A tryptophan on a helix lies amid the site considered here, with a glycine beside it and a threonine, a tyrosine and several basic side chains nearby. It belongs to the target, a bacterial restriction system protein containing an Mrr-like N-terminal domain.

The target sequence, which may be one domain of the protein, is: MPIPDYQTLMLPLLRLAGDAQEHRFRDAVEQLAVEFGISDEERSAMLPSGTAPLFDNRVGWARTYLKQAALIESRKRGVFRITPTGAELLSKNPSPLLSHNLSLP

The starting design is an 84-residue minibinder: SEEERDRRDRRRAERLARQLEEILRREYGDEVEVKVVKDPVSKEYVLRVRYKGRTFALRLPHGFGVEDVAENAYRFLDLIEEEQ

In silico complex, binder last:
């Protein structure tokens, strides 16, 4: 089962934050792992360099892209929450393909 | 050319490695080391971080600066500290 790329993870991560509450990043990673059916063995999969978990790394970059697009914000390390702009985006019921448009073309 | 792109990517990676090491040492101490490693399969340059006998690697997507890269390092560094 392929581990989703960071583009695929962006909209689910934004939706997870859609309650406008503060979320711990480590909790969000676990929730997405459940949502995508990522097994414990797949969570152990490493980057080609052999030193960091692939899934966790991809969720981290999804978070970074969402922050660059101002859809989420973080007032301290390890936590994040949706911004008004992100909430407005969610209210429009965006398709999964919209998350690729949040990355520069 | 491919050679020119590789040299630019390497120089960028080397600059980011020095900047990242400085940032991380301020928070985690001088034993943090950051080195540039080229993946022989993907041909991408990545930063390998060593701290307290543990290592992990960070990708360097275009369009992001050192502070974005550092944010993706903190989770792993904090995990290493918790194991201590």
């Amino acid at each position: 089962m392929p581990i989703p790329d960071y583009q695929t993870l962006m909209l689910p991560l934004l939706r997870l934050a859609g309650d406008a509450q503060e979320h711990r990043f480590r909790d969000a990673v676990e929730q997405l792992a459940v949502e995508f059916g990522i097994s414990d063995e797949e969570r152990s999969a490493m980057l080609p360099s052999g030193t960091a978990p692939l899934f966790d790394n991809r969720v981290g970059w999804a978070r970074t892209y969402l922050k660059q697009a101002a859809l989420i914000e973080s007032r301290k390390r390890g936590v994040f929450r949706i911004t008004p702009t992100g909430a407005e985006l969610l209210s429009k019921n965006p398709s999964p393909l919209l998350s690729h448009n949040l990355s520069l073309p | 050319s491919e050679e020119e792109r590789d040299r630019r990517d390497r120089r960028r990676a080397e600059r980011l490695a020095r900047q990242l090491e400085e940032i991380l040492r301020r928070e985690y101490g001088d034993e943090v080391e950051v080195k540039v490693v080229k993946d022989p399969v993907s041909k991408e340059y990545v930063l390998r971080v060593r701290y307290k006998g543990r290592t992990f690697a960070l990708r360097l997507p275009h369009g992001f600066g050192v502070e974005d890269v550092a944010e993706n390092a903190y989770r792993f560094l904090d995990l290493i500290e918790e194991e201590q």

Computation alone, with no measurement, supplies the structures and decides whether a replacement strengthens binding, weakens it or leaves it alone. Each variant is made from the best design so far, called the parent, and is compared with it.

What follows from F to M at position 64, where the binder's loop phenylalanine rests against target W61, T64, Y65 and Q68?

Prediction: The variant is expected to be a weaker binder and is set aside. It has no reliable modelled placement on the target, so we can only suppose that a flexible methionine covers this patch less well than a broad, rigid ring.

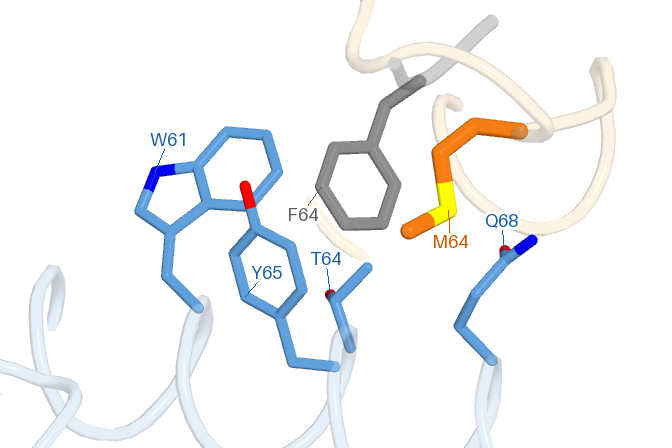
F to M at position 64, with the old side chain gray, the new one orange, and target W61, T64, Y65 and Q68 blue. Throughout, dashed lines are the polar contacts of just the one model drawn; the description keeps to bonds found in a majority of the models.

What about R to P at position 75, in the binder's second helix? The arginine touches target F25 and R26 and forms a salt bridge with D56, while lying near the positive charges of R26 and R43.

Prediction: The replacement is predicted to be beneficial, and it is carried forward. Proline keeps only the contact with target F25. Relief from charge repulsion plausibly outweighs both the lost salt bridge and proline's usual cost in a helix.

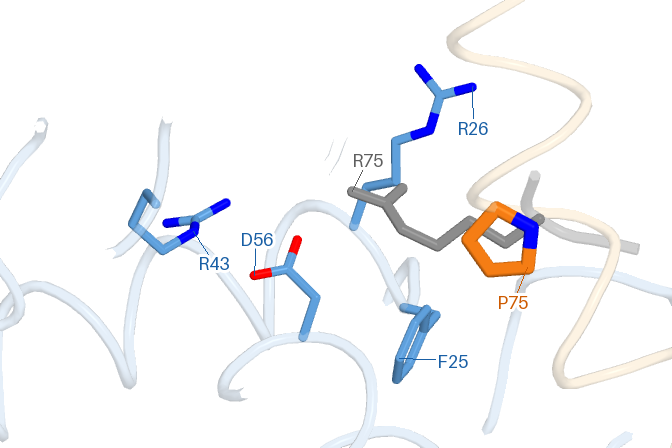
R to P at position 75, with target F25, R26, R43 and D56.

On the same helix, binder N72 sits against target G60 and W61 and hydrogen bonds to T64. How does N to W at position 72 fare?

Prediction: A much weaker binder is expected, and the parent stays. No trustworthy arrangement of the complex emerges. Glycine lets a partner come very close to a helix, and there is probably too little room here for an indole.

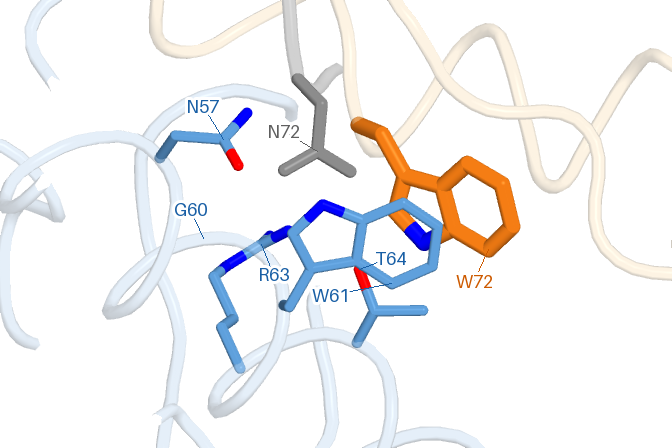
N to W at position 72, with target G60, W61 and T64.

Farther along, binder L79 leans on target R26 and L47. What does L to F at position 79 do?

Prediction: It is predicted to be neutral, so leucine remains. Phenylalanine makes no lasting contact with the target, which suggests that the leucine's packing contributes little.

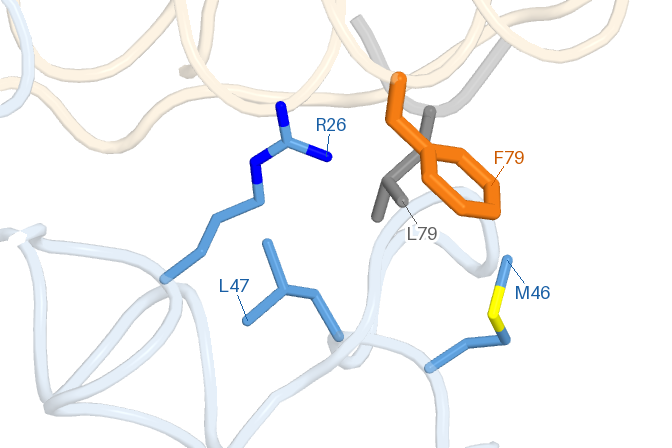
L to F at position 79, with target R26, M46 and L47.

Suppose we take E to W at position 71, also in the second helix. The glutamate has packing and a backbone hydrogen bond with target R63, plus a salt bridge to K67. Which way does binding move?

Prediction: This replacement is predicted to be strongly deleterious and is dropped. The variant cannot be placed on the target with confidence. Losing the charge pair and adding a bulky ring are both possible causes.

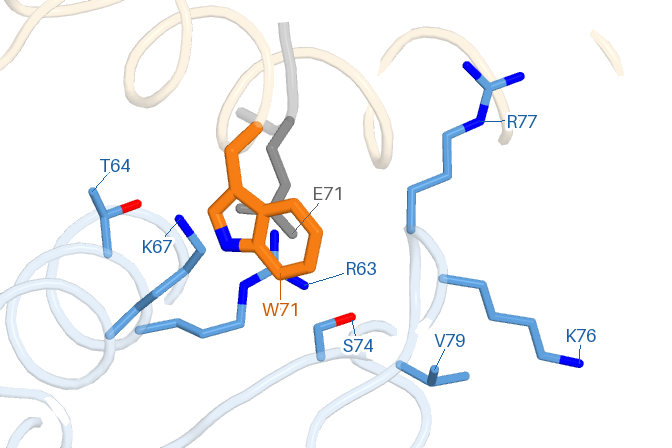
E to W at position 71, with target R63, T64, K67 and R77.

Binder D78, on that helix too, only grazes target R26 and R77. What would you expect of D to Y at position 78?

Prediction: The variant is expected to bind more weakly, leaving the parent in place. Tyrosine finds no steady partner on the target. A negative charge near two arginines may be useful even without close contact, since electrostatic attraction acts over a distance.

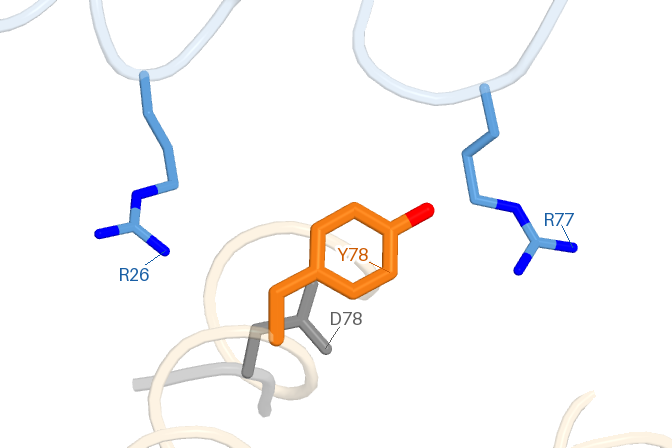
D to Y at position 78, with target R26 and R77.

How does the interface respond to P to D at position 61, where the binder's loop proline lies against target W61?

Prediction: The effect is predicted to be deleterious, and proline is retained. Aspartate touches target Y65 and hydrogen bonds to it, while binder R59 and F76 gain contacts with target W61 and D56, respectively. However, binder N72 loses its packing against target G60 and W61. The new contacts apparently cannot repay a disturbed fit around the tryptophan.

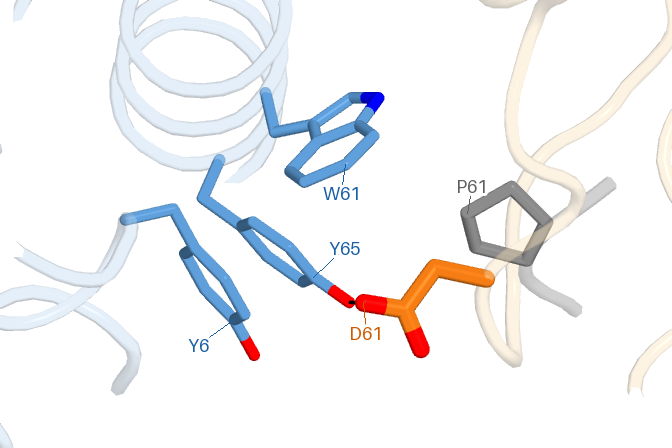
P to D at position 61, with target Y6, W61 and Y65.

In the binder's third strand, R54 has no persistent contact with the target. What comes of R to V at position 54?

Prediction: Binding is expected to stay about the same, and the parent is kept. Valine makes no regular contact either. It generally suits strands, but that preference brings no evident advantage here.

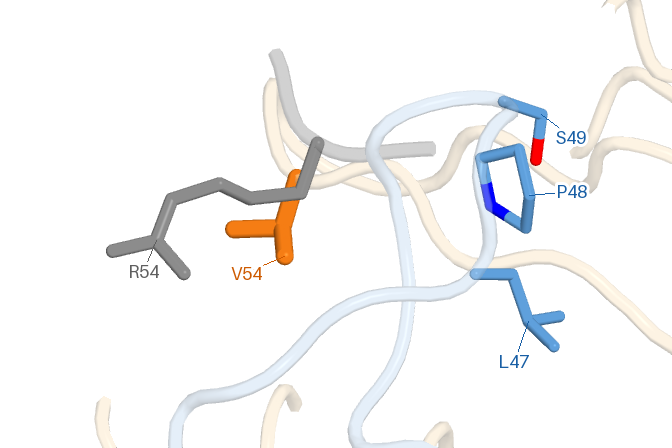
R to V at position 54, with target L47, P48 and S49.

Binder L58, in the same strand, also lacks a steady target partner. What happens with L to I at position 58?

Prediction: This variant is expected to be a stronger binder and becomes the parent. Isoleucine just brushes target N57 and W61, while binder D68 gains packing against target W61, and binder F76 against target D56. With so little direct contact, the benefit may be indirect: a side chain branched near the backbone could steady the strand and adjust how the helix sits.

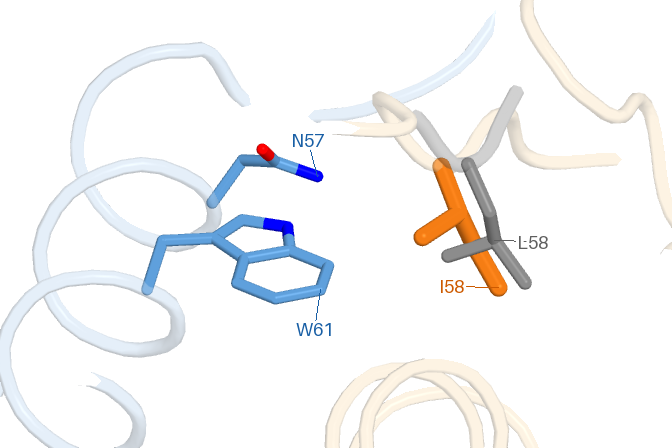
L to I at position 58, with target N57 and W61.

Binder D68, in the second helix, now meets both W61 and T64 of the target. How does D to L at position 68 compare?

Prediction: It is predicted to be highly deleterious, so aspartate stays. Leucine touches target T64 and Q68 but leaves W61. The larger, nonpolar side chain seems not to fit where aspartate does, even with an aromatic neighbour on offer.

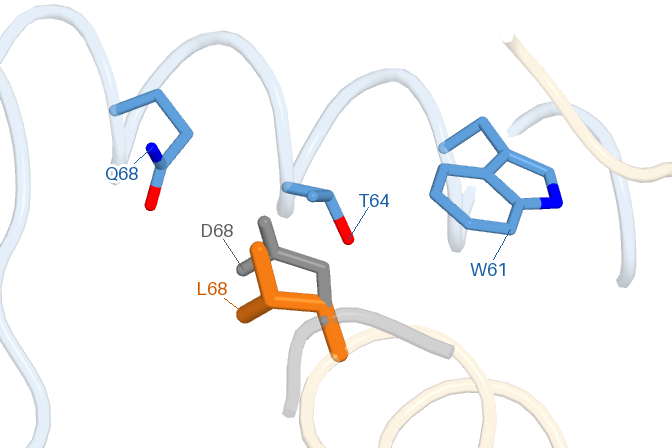
D to L at position 68, with target W61, T64 and Q68.

And T to S at position 55, where the threonine of the binder's third strand makes glancing contact with target T51?

Prediction: The replacement is predicted to be neutral and is not adopted. Serine touches target T51 just as lightly, so the threonine's methyl group appears dispensable.

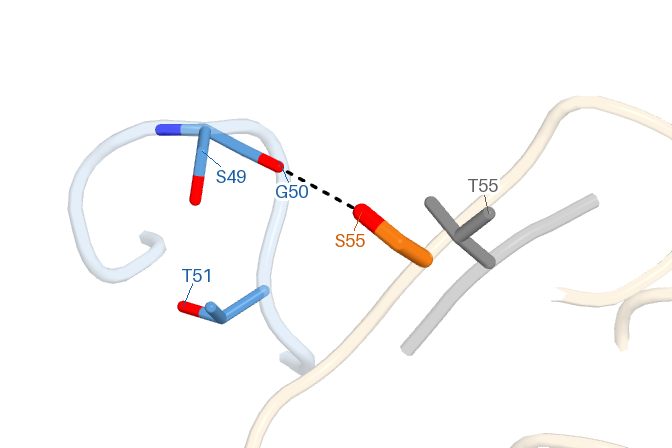
T to S at position 55, with target S49, G50 and T51.

What does F to M at position 64 do in a parent that now carries P75 and I58? The loop phenylalanine still lies across target W61, T64, Y65 and Q68.

Prediction: The variant is expected to be a far weaker binder, and phenylalanine holds its place. Methionine reaches the same target residues, but binder V41 loses contact with target P48, and binder D68 with target W61. The ring's shape probably helps seat the wider interface, which would fit the result in both parents.

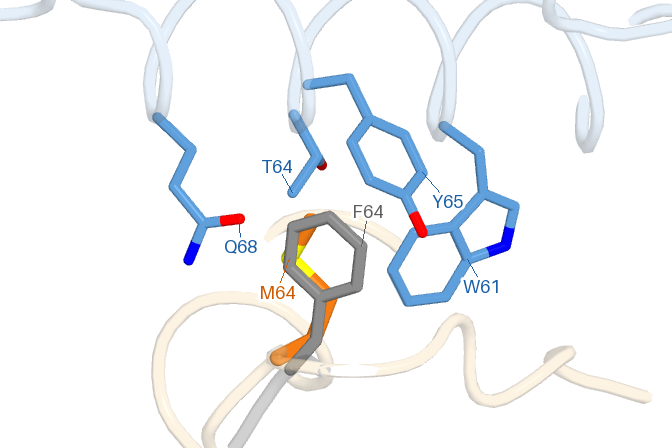
F to M at position 64, with target W61, T64, Y65 and Q68.

In the current parent, binder D78 forms a salt bridge from the second helix to target R77. Where does D to E at position 78 lead?

Prediction: The longer acid is predicted to be beneficial and passes into the parent. Yet glutamate only skims target R77, so the contacts do not explain the gain. Taken with the tyrosine variant, the result is consistent with a preference for negative charge here.

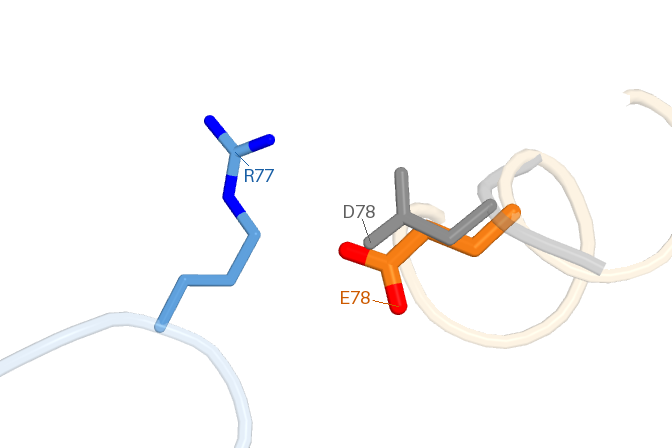
D to E at position 78, with target R77.

Binder N72 nestles against target G60 and W61, with hydrogen bonds to the W61 backbone and to T64. What is the effect of N to L at position 72?

Prediction: Much weaker binding is expected, and the variant is discarded. Leucine keeps the packing but cannot make the side-chain hydrogen bonds. Binder R59 gains packing on target W61 as binder I58 loses it, and binder E71 stops packing against target R63 and K67. Because leucine is close to asparagine in size, the missing polar group is the likely cause.

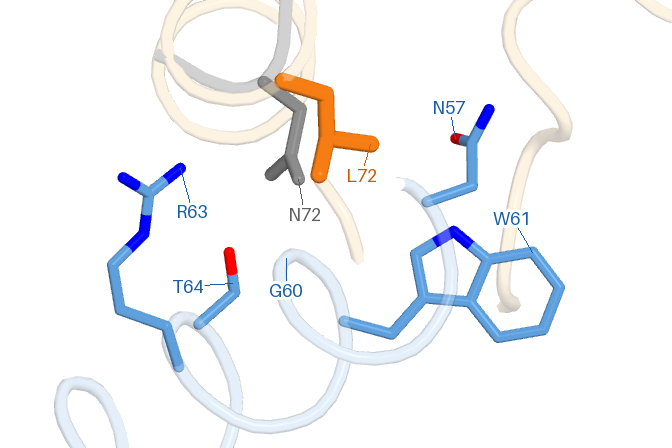
N to L at position 72, with target G60, W61, R63 and T64.

On the second helix, binder Y74 lies against target R77. What should we expect from Y to D at position 74?

Prediction: The replacement is predicted to be severely deleterious, so tyrosine remains. Aspartate forms a salt bridge with target R77, but binder E27 loses its own bridge to that arginine. Also gone are the backbone hydrogen bond from binder A57 to target N57 and the contact of binder P61 with target Y65. The ring may hold the arginine in a useful position, whereas aspartate merely trades one charge pair for another.

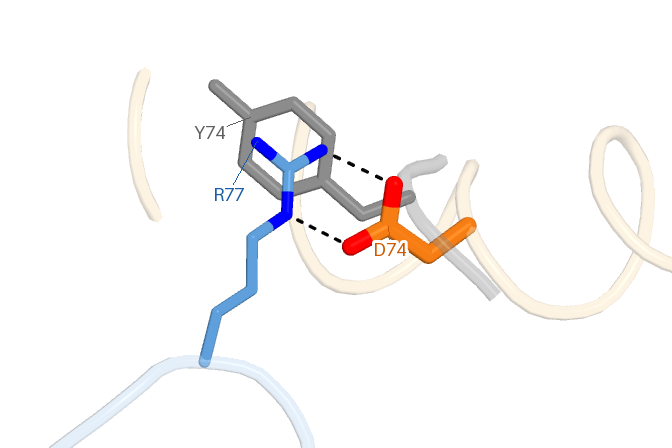
Y to D at position 74, with target R77.

How about N to I at position 72, where the asparagine still has its packing at target G60 and W61 and its hydrogen bonds to W61 and T64?

Prediction: A weaker binder is expected, and the parent is unchanged. Isoleucine retains the packing without the hydrogen bonds. Binder R59 gains contact with target L54 and a backbone hydrogen bond to N57, but binder I58, P61 and E71 lose packing with target W61, Y65 and R63, respectively. Together, the variants here point to a need for a compact, hydrogen-bonding side chain.

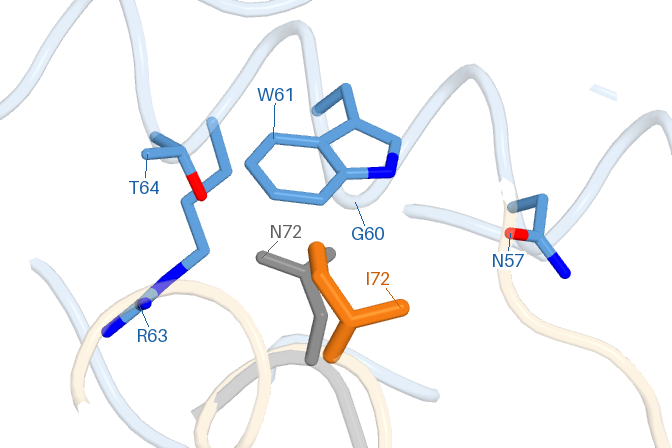
N to I at position 72, with target N57, G60, W61 and T64.

Binder E71 lies along target R63 and K67, with a backbone hydrogen bond to the first and a salt bridge to the second. What does E to D at position 71 bring?

Prediction: The shorter acid is predicted to be neutral, and glutamate is kept. Aspartate preserves the hydrogen bond and salt bridge but gives up the packing, and binder P61 parts from target Y65. Set beside the tryptophan variant, this suggests that charge matters more than reach.

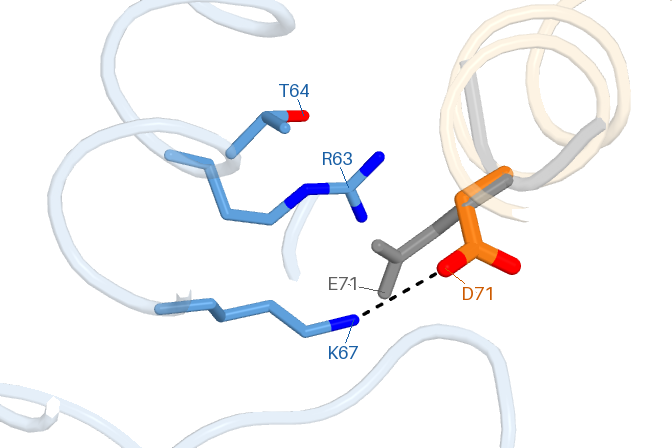
E to D at position 71, with target R63, T64 and K67.

In the loop after the third strand, binder R59 makes a backbone hydrogen bond to target W61. What results from R to L at position 59?

Prediction: The variant is expected to be a stronger binder, and the replacement is kept. Leucine retains that bond, adds a backbone hydrogen bond to target N57, and settles against L47 and N57. Binder Y74 gains a hydrogen bond to target R77, though binder P61 loses contact with target Y65. Nonpolar packing, and perhaps less positive charge near a basic surface, could account for the gain.

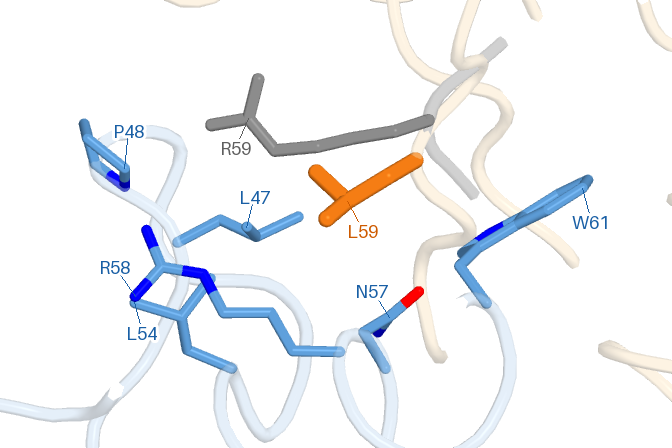
R to L at position 59, with target L47, N57, R58 and W61.

The best design overall carries L to I at position 58, R to L at position 59, R to P at position 75 and D to E at position 78. It is expected to be a far stronger binder than the starting design, and its interface is modelled with confidence.

Its sequence is: SEEERDRRDRRRAERLARQLEEILRREYGDEVEVKVVKDPVSKEYVLRVRYKGRTFAILLPHGFGVEDVAENAYPFLELIEEEQ

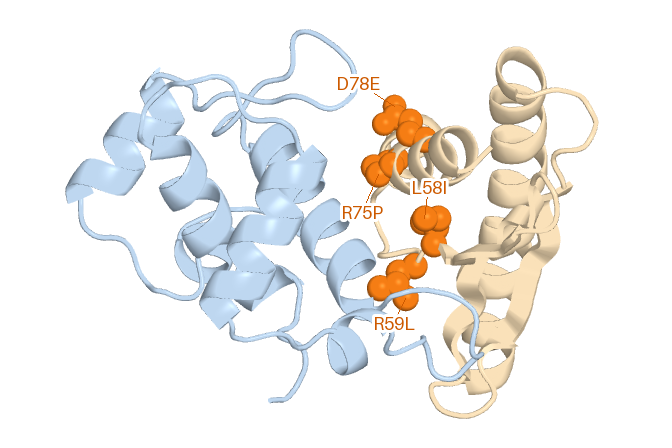
The final complex, with the target pale blue, the binder pale orange and the side chains that differ from the start as orange spheres.

What, then, does this target want from a binder? The predictions favor a close fit around target W61, supplied by binder P61, F64, D68, V69 and N72. Position 64 does best with an aromatic ring, and position 72 with a small amide that hydrogen bonds to the target helix. Nearby, isoleucine is favored at 58 and leucine at 59, while the backbone at binder positions 57 and 59 bonds to target T51, N57 and W61.

Toward the target's basic residues, the predictions favor an acid of either length at binder position 71 for target K67, tyrosine at 74 against target R77, and glutamate at 78. Binder E27 and E82 pair with target R77 and R26, though no variant tests them. At binder position 75, proline against target F25 is preferred to an arginine near other arginines.

The predictions disfavor bulky or nonpolar replacements at binder positions 68, 71, 72 and 78, methionine at 64, and aspartate in place of the rings at 61 and 74. The replacements tried at 54, 55 and 79 make little difference. Here a new hydrogen bond or salt bridge is not enough to improve predicted binding when it costs the packing already in place.